The target is a DUF7768 domain-containing protein from an unclassified Butyrivibrio.

Target sequence: MSRPLAYVTSAWSEDDIEAKETAIKYCRRLYQAGYSPICPLLLQKEFLDDDDNKEHKDRIDMAEELLRRSRVVVVCGKATDENVKTDIALAKRLGIVSTTLDGILNVDKKTK

Starting nanobody, numbered sequentially along the chain: EVQLVESGGGLVQAGGSLRLSCVASGISIADDLMAWYRQPPGNERDWVATIQGRHTFYADSVKGRFTVSRDNAKNTLYLQMNSLEPEDTATYYCWDVVNDIWGQGTLVTVSS

The predicted pose of the binder on its target:
Amino acid sequence: MSRPLAYVTSAWSEDDIEAKETAIKYCRRLYQAGYSPICPLLLQKEFLDDDDNKEHKDRIDMAEELLRRSRVVVVCGKATDENVKTDIALAKRLGIVSTTLDGILNVDKKTK
Amino acid sequence: EVQLVESGGGLVQAGGSLRLSCVASGISIADDLMAWYRQPPGNERDWVATIQGRHTFYADSVKGRFTVSRDNAKNTLYLQMNSLEPEDTATYYCWDVVNDIWGQGTLVTVSS
């Protein structure tokens, strides 16, 4: 059984620890639902300096490569910041379906 | 100004139908990732349905009874609610996930 790649995007908070812990919970829920979650907040933020203009651009370029390989973009949480907006816009340009976490978790329950 | 305005709520007997509208102004919602949520009295806001392009997703509790749709020319999102039951009583909100805008809500009351 394959685990389709799910690109996790969520709004950041001022509290990096809370934002990371929340993103881990979203990824765990997607894993339990049969997906392969990938979350740039838990990946790129760990080794890139987004305040550096070059590294910010490189992060966006990396996000594009990840999105091209993703089955779906999953918007997690009840708020949308500029990072989430950028991810949705990029997914739309690439033809990648975007949905909410609630939406994706309930689709698999109904597929028999 | 930019806003979403829900309408179409009201009092209806169990088994009845209502159609909710969410009219956007100041922005285009054409093909945006949009969602319907509802807040039952005294409870948290629960997911109802999500739409992105032609893709639709439904909560188990409403699948087969509710239909989300969109008229891009009228910049309006709809929720058709059939076979209403008392547990459907809630304030219904639309959310433009892309622009992070919530409507003010429309109250639906289903009496037995």

All structures and binding outcomes here are computer predictions, not measurements.

In the F57D mutant, the predicted interaction with the target is preserved. Neither the aromatic nor the acidic residue at this CDR2 position gives a reliable binding geometry, so the starting nanobody remains the template, the design that each new mutant is built on and compared with.

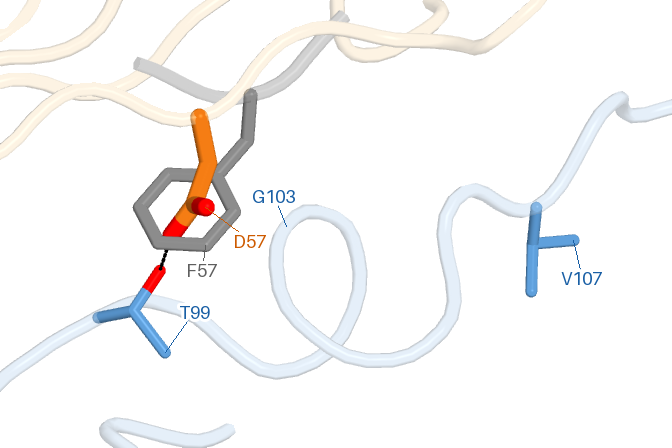
F57D near target T99, G103 and V107, with the old side chain gray, the new one orange and target residues blue. Dashes in these pictures mark polar contacts in a single prediction; the text goes by what most predictions agree on, which may be fewer bonds.

It would seem that L33D, in CDR1, leaves predicted affinity lower. It replaces a hydrophobic side chain with a charged one, but neither complex is placed firmly enough for contacts to explain the drop.

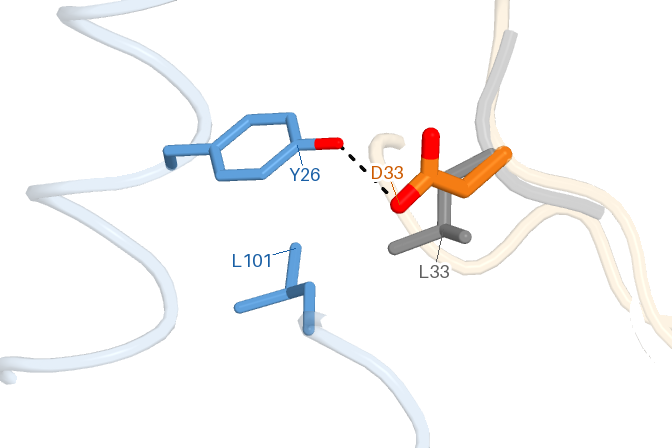
L33D in overlay, with target Y26 and L101.

With T50N applied in CDR2, predicted binding is maintained. The new amide hydrogen-bonds to target T100, whereas the template has no dependable contacts. This brings no clear gain, and T50 stays.

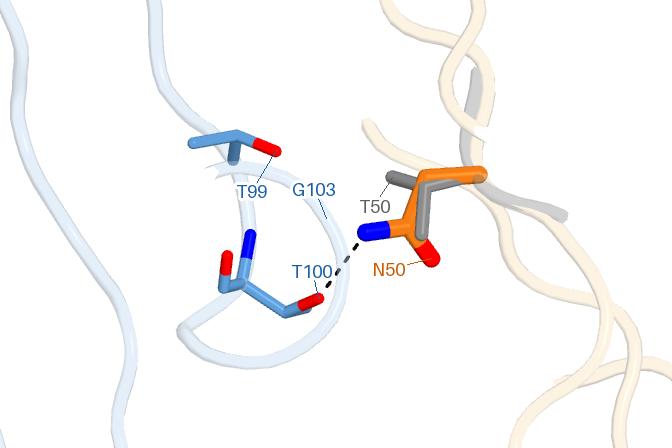
T50N with target T99, T100 and G103.

In the D100L mutant, the modelled interaction is weakened. This CDR3 residue goes from acidic to hydrophobic, but the docking is uncertain before and after, leaving the cause open.

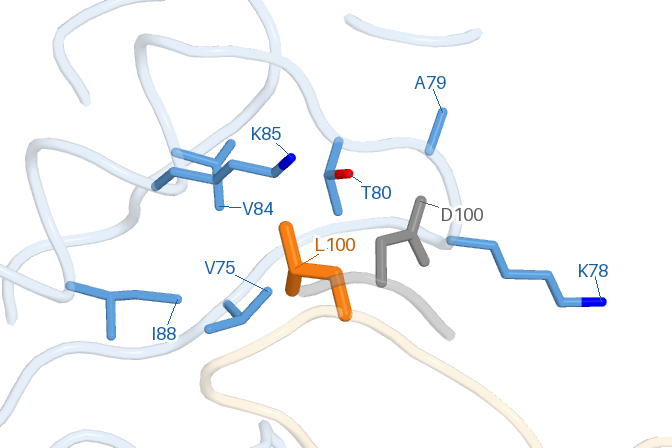
D100L with target K78, A79, T80 and K85.

F57K appears to leave predicted affinity lower. Like the acid tried here earlier, a flexible, positively charged side chain fails to settle the nanobody on the target.

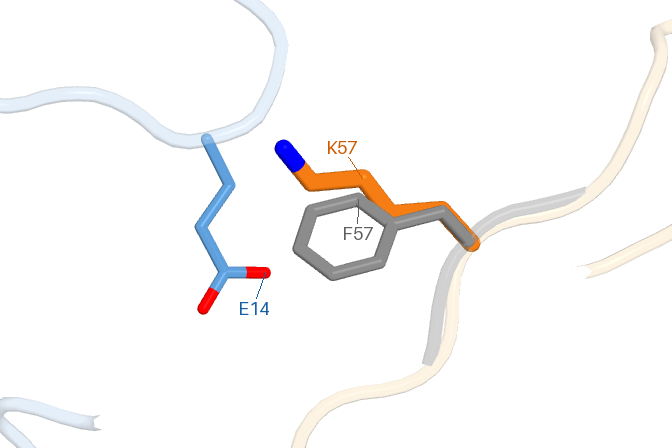
F57K in overlay, with target E14.

With F57W applied, predicted binding is greatly enhanced. The complex now takes on a defined geometry, with W57 lying against target V97, T99 and G103. Glycine has no side chain and leaves room for a broad ring, so the indole plausibly covers a surface that phenylalanine and the charged residues cannot cover as well. This mutant becomes the template.

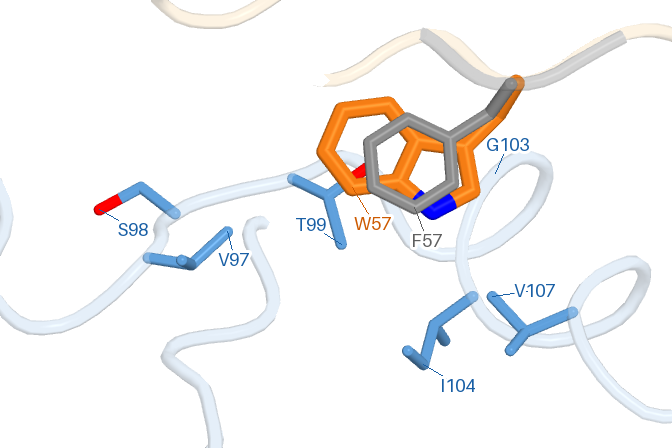
F57W with target V97, T99, G103 and V107.

In the V97Q mutant, the predicted interaction is greatly weakened. The binder's V97, in CDR3, rests against target V75 and hydrogen-bonds through its backbone to target T80. With glutamine, the nanobody can no longer be placed reliably. A long polar side chain probably suits this hydrophobic contact poorly.

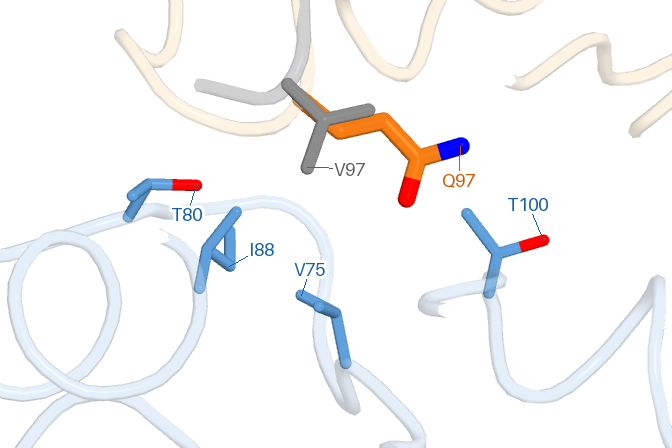
V97Q in overlay, with target V75, T80 and I88.

It would seem that Q52N, in CDR2, leaves predicted affinity higher. Q52 simply leans on target S98, while N52 hydrogen-bonds to its backbone. The shorter side chain may hold the amide at a better distance from this strand, outweighing a lost contact between binder L33 and target V75. N52 joins the template.

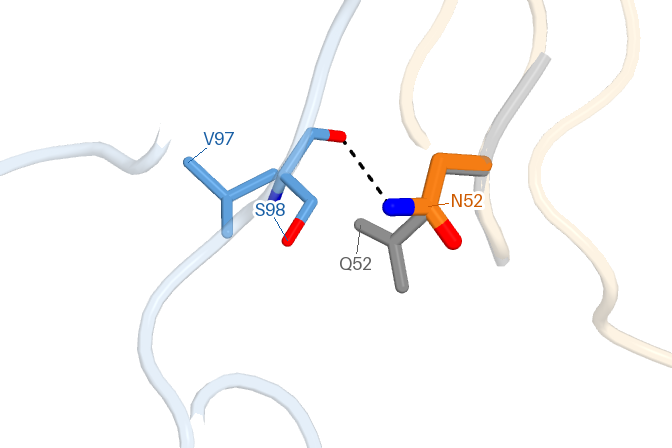
Q52N with target V97 and S98.

With T50I applied, predicted binding is sharply reduced. Isoleucine touches target T100 but lacks the hydroxyl through which T50 hydrogen-bonds to it. A new bond from binder K63 to the backbone of target N106 does not compensate, suggesting that the polar link at position 50 matters.

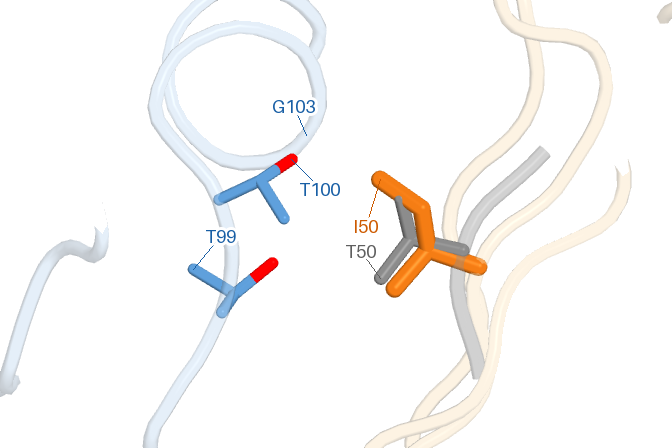
T50I with target T99, T100 and G103.

In the L33Y mutant, the modelled interaction is much weaker. L33 sits against target S98 and T99, and with tyrosine the binding geometry becomes uncertain. The rigid ring may be too bulky for the space beside this strand.

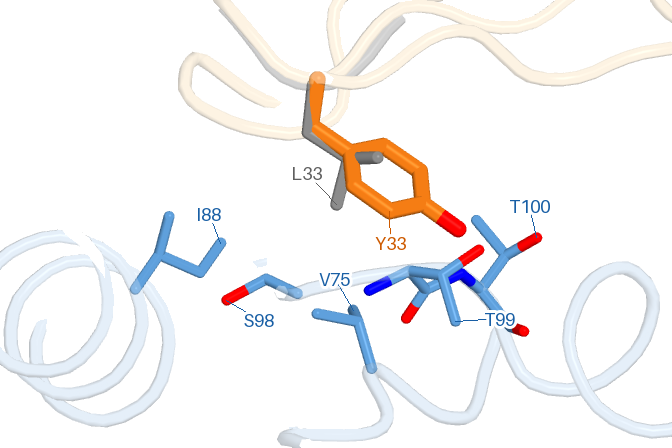
L33Y in overlay, with target V75, S98 and T99.

D100N appears to leave predicted affinity higher. Both residues contact target A79 and T80 and hydrogen-bond to the T80 backbone. The gains lie elsewhere: binder W57 reaches target V107, binder W95 meets target T80, and binder N99 hydrogen-bonds to target K85. Removing the charge while keeping a small polar group, which leucine did not, may let CDR3 settle better. N100 enters the template.

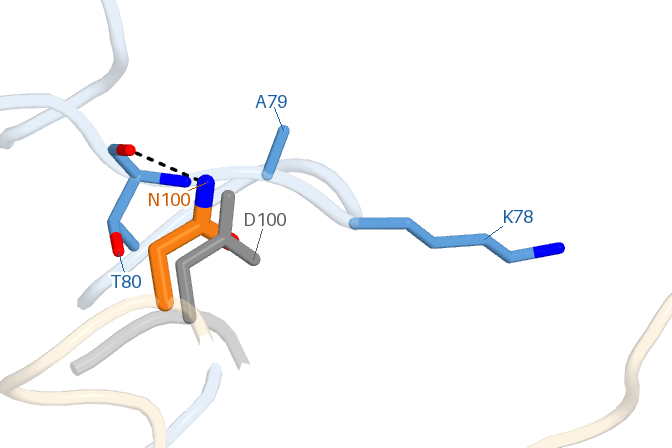
D100N with target K78, A79 and T80.

With W57Y+V97N applied, predicted binding is sharply reduced. In the template, W57 spans target V97, T99, G103 and V107, while the binder's V97 touches target V75. The mutant has no trustworthy placement. A smaller ring and a polar replacement for valine could each hurt, but their effects cannot be separated here.

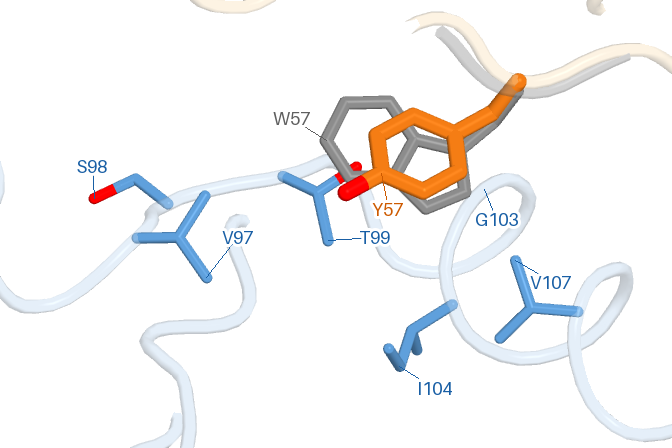
W57Y in overlay, with target V97, T99, G103 and V107.

In the L33R mutant, the predicted interaction is greatly weakened. Leucine's contacts with target S98 and T99 give way to an ill-defined complex. Arginine is long and charged, probably a poor match for a site bordered by target valines.

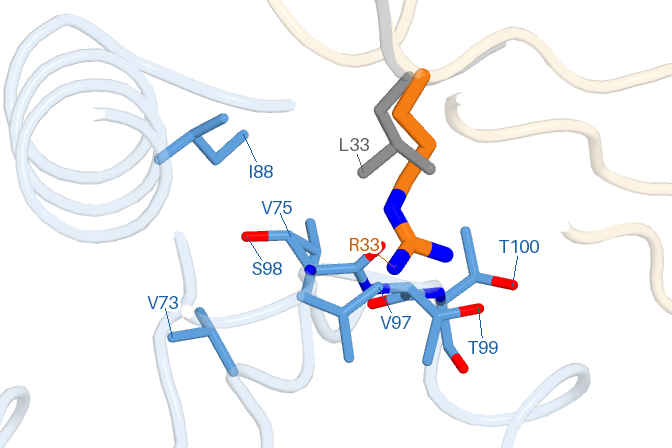
L33R in overlay, with target V73, V75, S98 and T99.

It would seem that Y58F+V98T leaves predicted affinity higher. Position 58, in CDR2, only grazes target N106 with either ring. In CDR3, T98 keeps valine's contact with target K85 but gives up I88. Elsewhere, binder D31 meets target K92 and L33 regains target V75, while W57 loses target V107. The interface may be shifting favorably, though neither mutation can be credited alone. Both pass into the template.

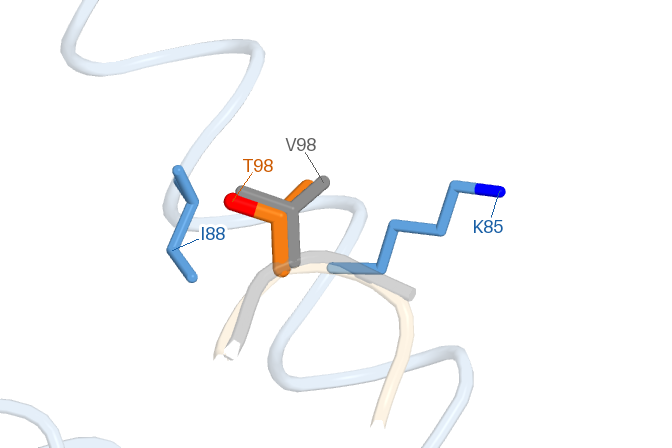
V98T with target K85 and I88.

With V97I applied, predicted binding is maintained. Isoleucine keeps the contact with target V75 and the backbone hydrogen bond to target T80. Set beside the glutamine mutant, this suggests that a branched hydrophobic residue is what fits. The extra carbon adds nothing clear, so the template keeps valine.

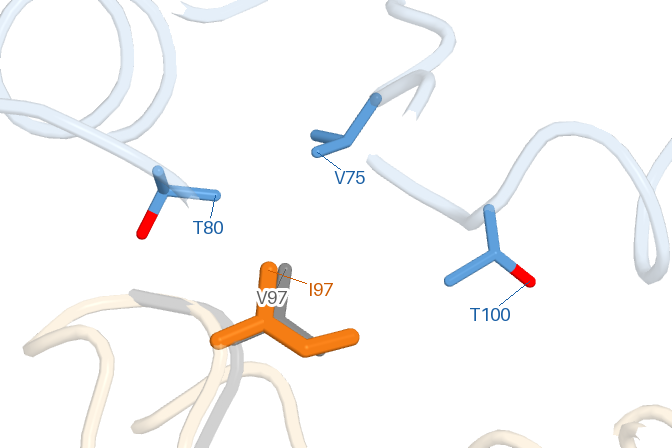
V97I with target V75, T80 and T100.

In the T50S mutant, the modelled interaction is much weaker. Serine keeps the hydrogen bond to target T100 but loses threonine's close packing against it. Isoleucine offered the packing without the bond, so the site seems to need both hydroxyl and methyl. Asparagine's neutral result came on a template that was not yet well seated.

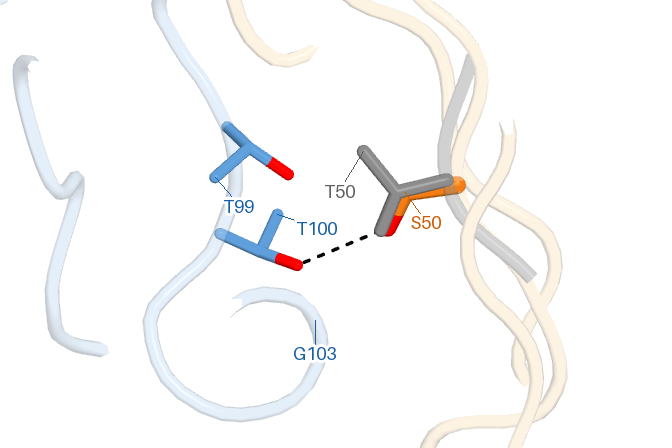
T50S with target T99, T100 and G103.

T50H+T98Y appears to leave predicted affinity far lower. The binder's T50 fits against target T100 and its T98 against target K85, and with rings at both positions no dependable geometry emerges. Crowding is plausible, but either mutation could be responsible.

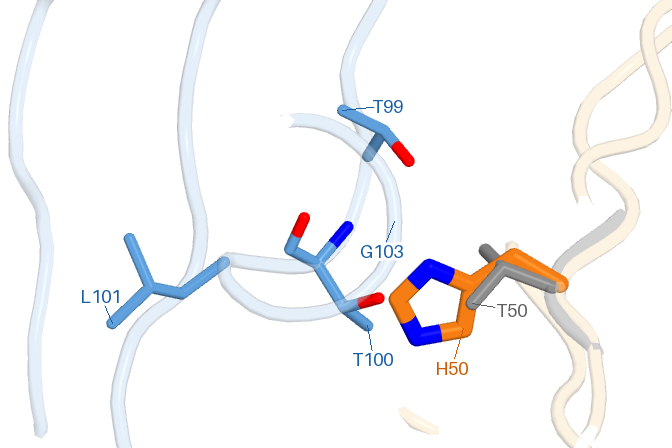
T50H in overlay, with target T99, T100, L101 and G103.

With L33A applied, predicted binding is sharply reduced. Leucine bridges target V75, S98 and T99, whereas the alanine mutant has no settled position on the target. A methyl group probably leaves this space unfilled. Together with the aspartate, tyrosine and arginine mutants, this points to a need for a medium-sized aliphatic side chain.

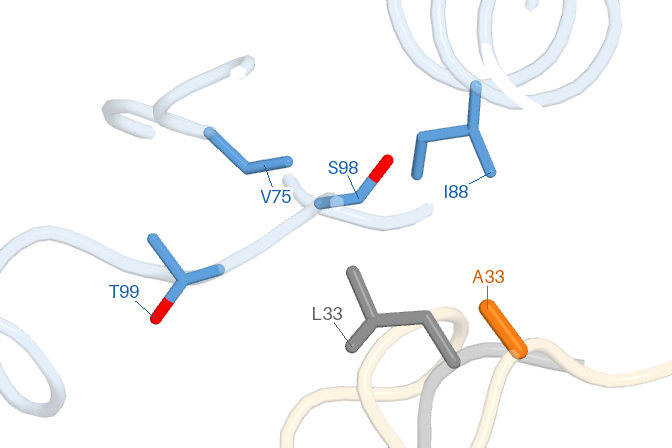
L33A with target V75, I88, S98 and T99.

The best design overall carries Q52N+F57W+Y58F+V98T+D100N. It has a confidently modelled interface and is predicted to bind far better than the starting nanobody.

Its sequence is: EVQLVESGGGLVQAGGSLRLSCVASGISIADDLMAWYRQPPGNERDWVATINGRHTWFADSVKGRFTVSRDNAKNTLYLQMNSLEPEDTATYYCWDVTNNIWGQGTLVTVSS

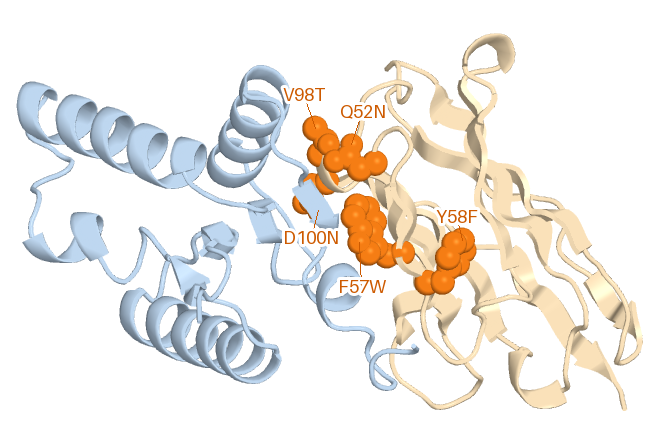
The final complex, with the target pale blue, the binder pale orange and side chains that differ from the start as orange spheres.

The predictions favor a binder that closely covers the target's strand from S98 to T100 and its surroundings. That means a broad tryptophan at binder position 57, over target V97, T99 and G103, and a leucine at 33, against target V75, S98 and T99. Small polar residues complete this patch: threonine at 50 both touches and hydrogen-bonds to target T100, and asparagine at 52 reaches the backbone of target S98.

On the CDR3 side, they favor valine or isoleucine at binder position 97, against target V75, and a neutral asparagine at 100, bonded to the backbone of target T80. Binder T98 and N99 meet target K85, although the benefit of T98 is seen only together with F58. Binder Y37, R45, W95 and W102 gather around target K78, and binder W47 lies against target D102, G103 and N106, but these positions are untested.

The predictions argue against charged residues in place of the binder's W57, a long polar side chain at 97 and leucine at 100. They also disfavor a charged, much smaller or bulkier residue at 33, and giving up either the hydroxyl or the methyl of T50.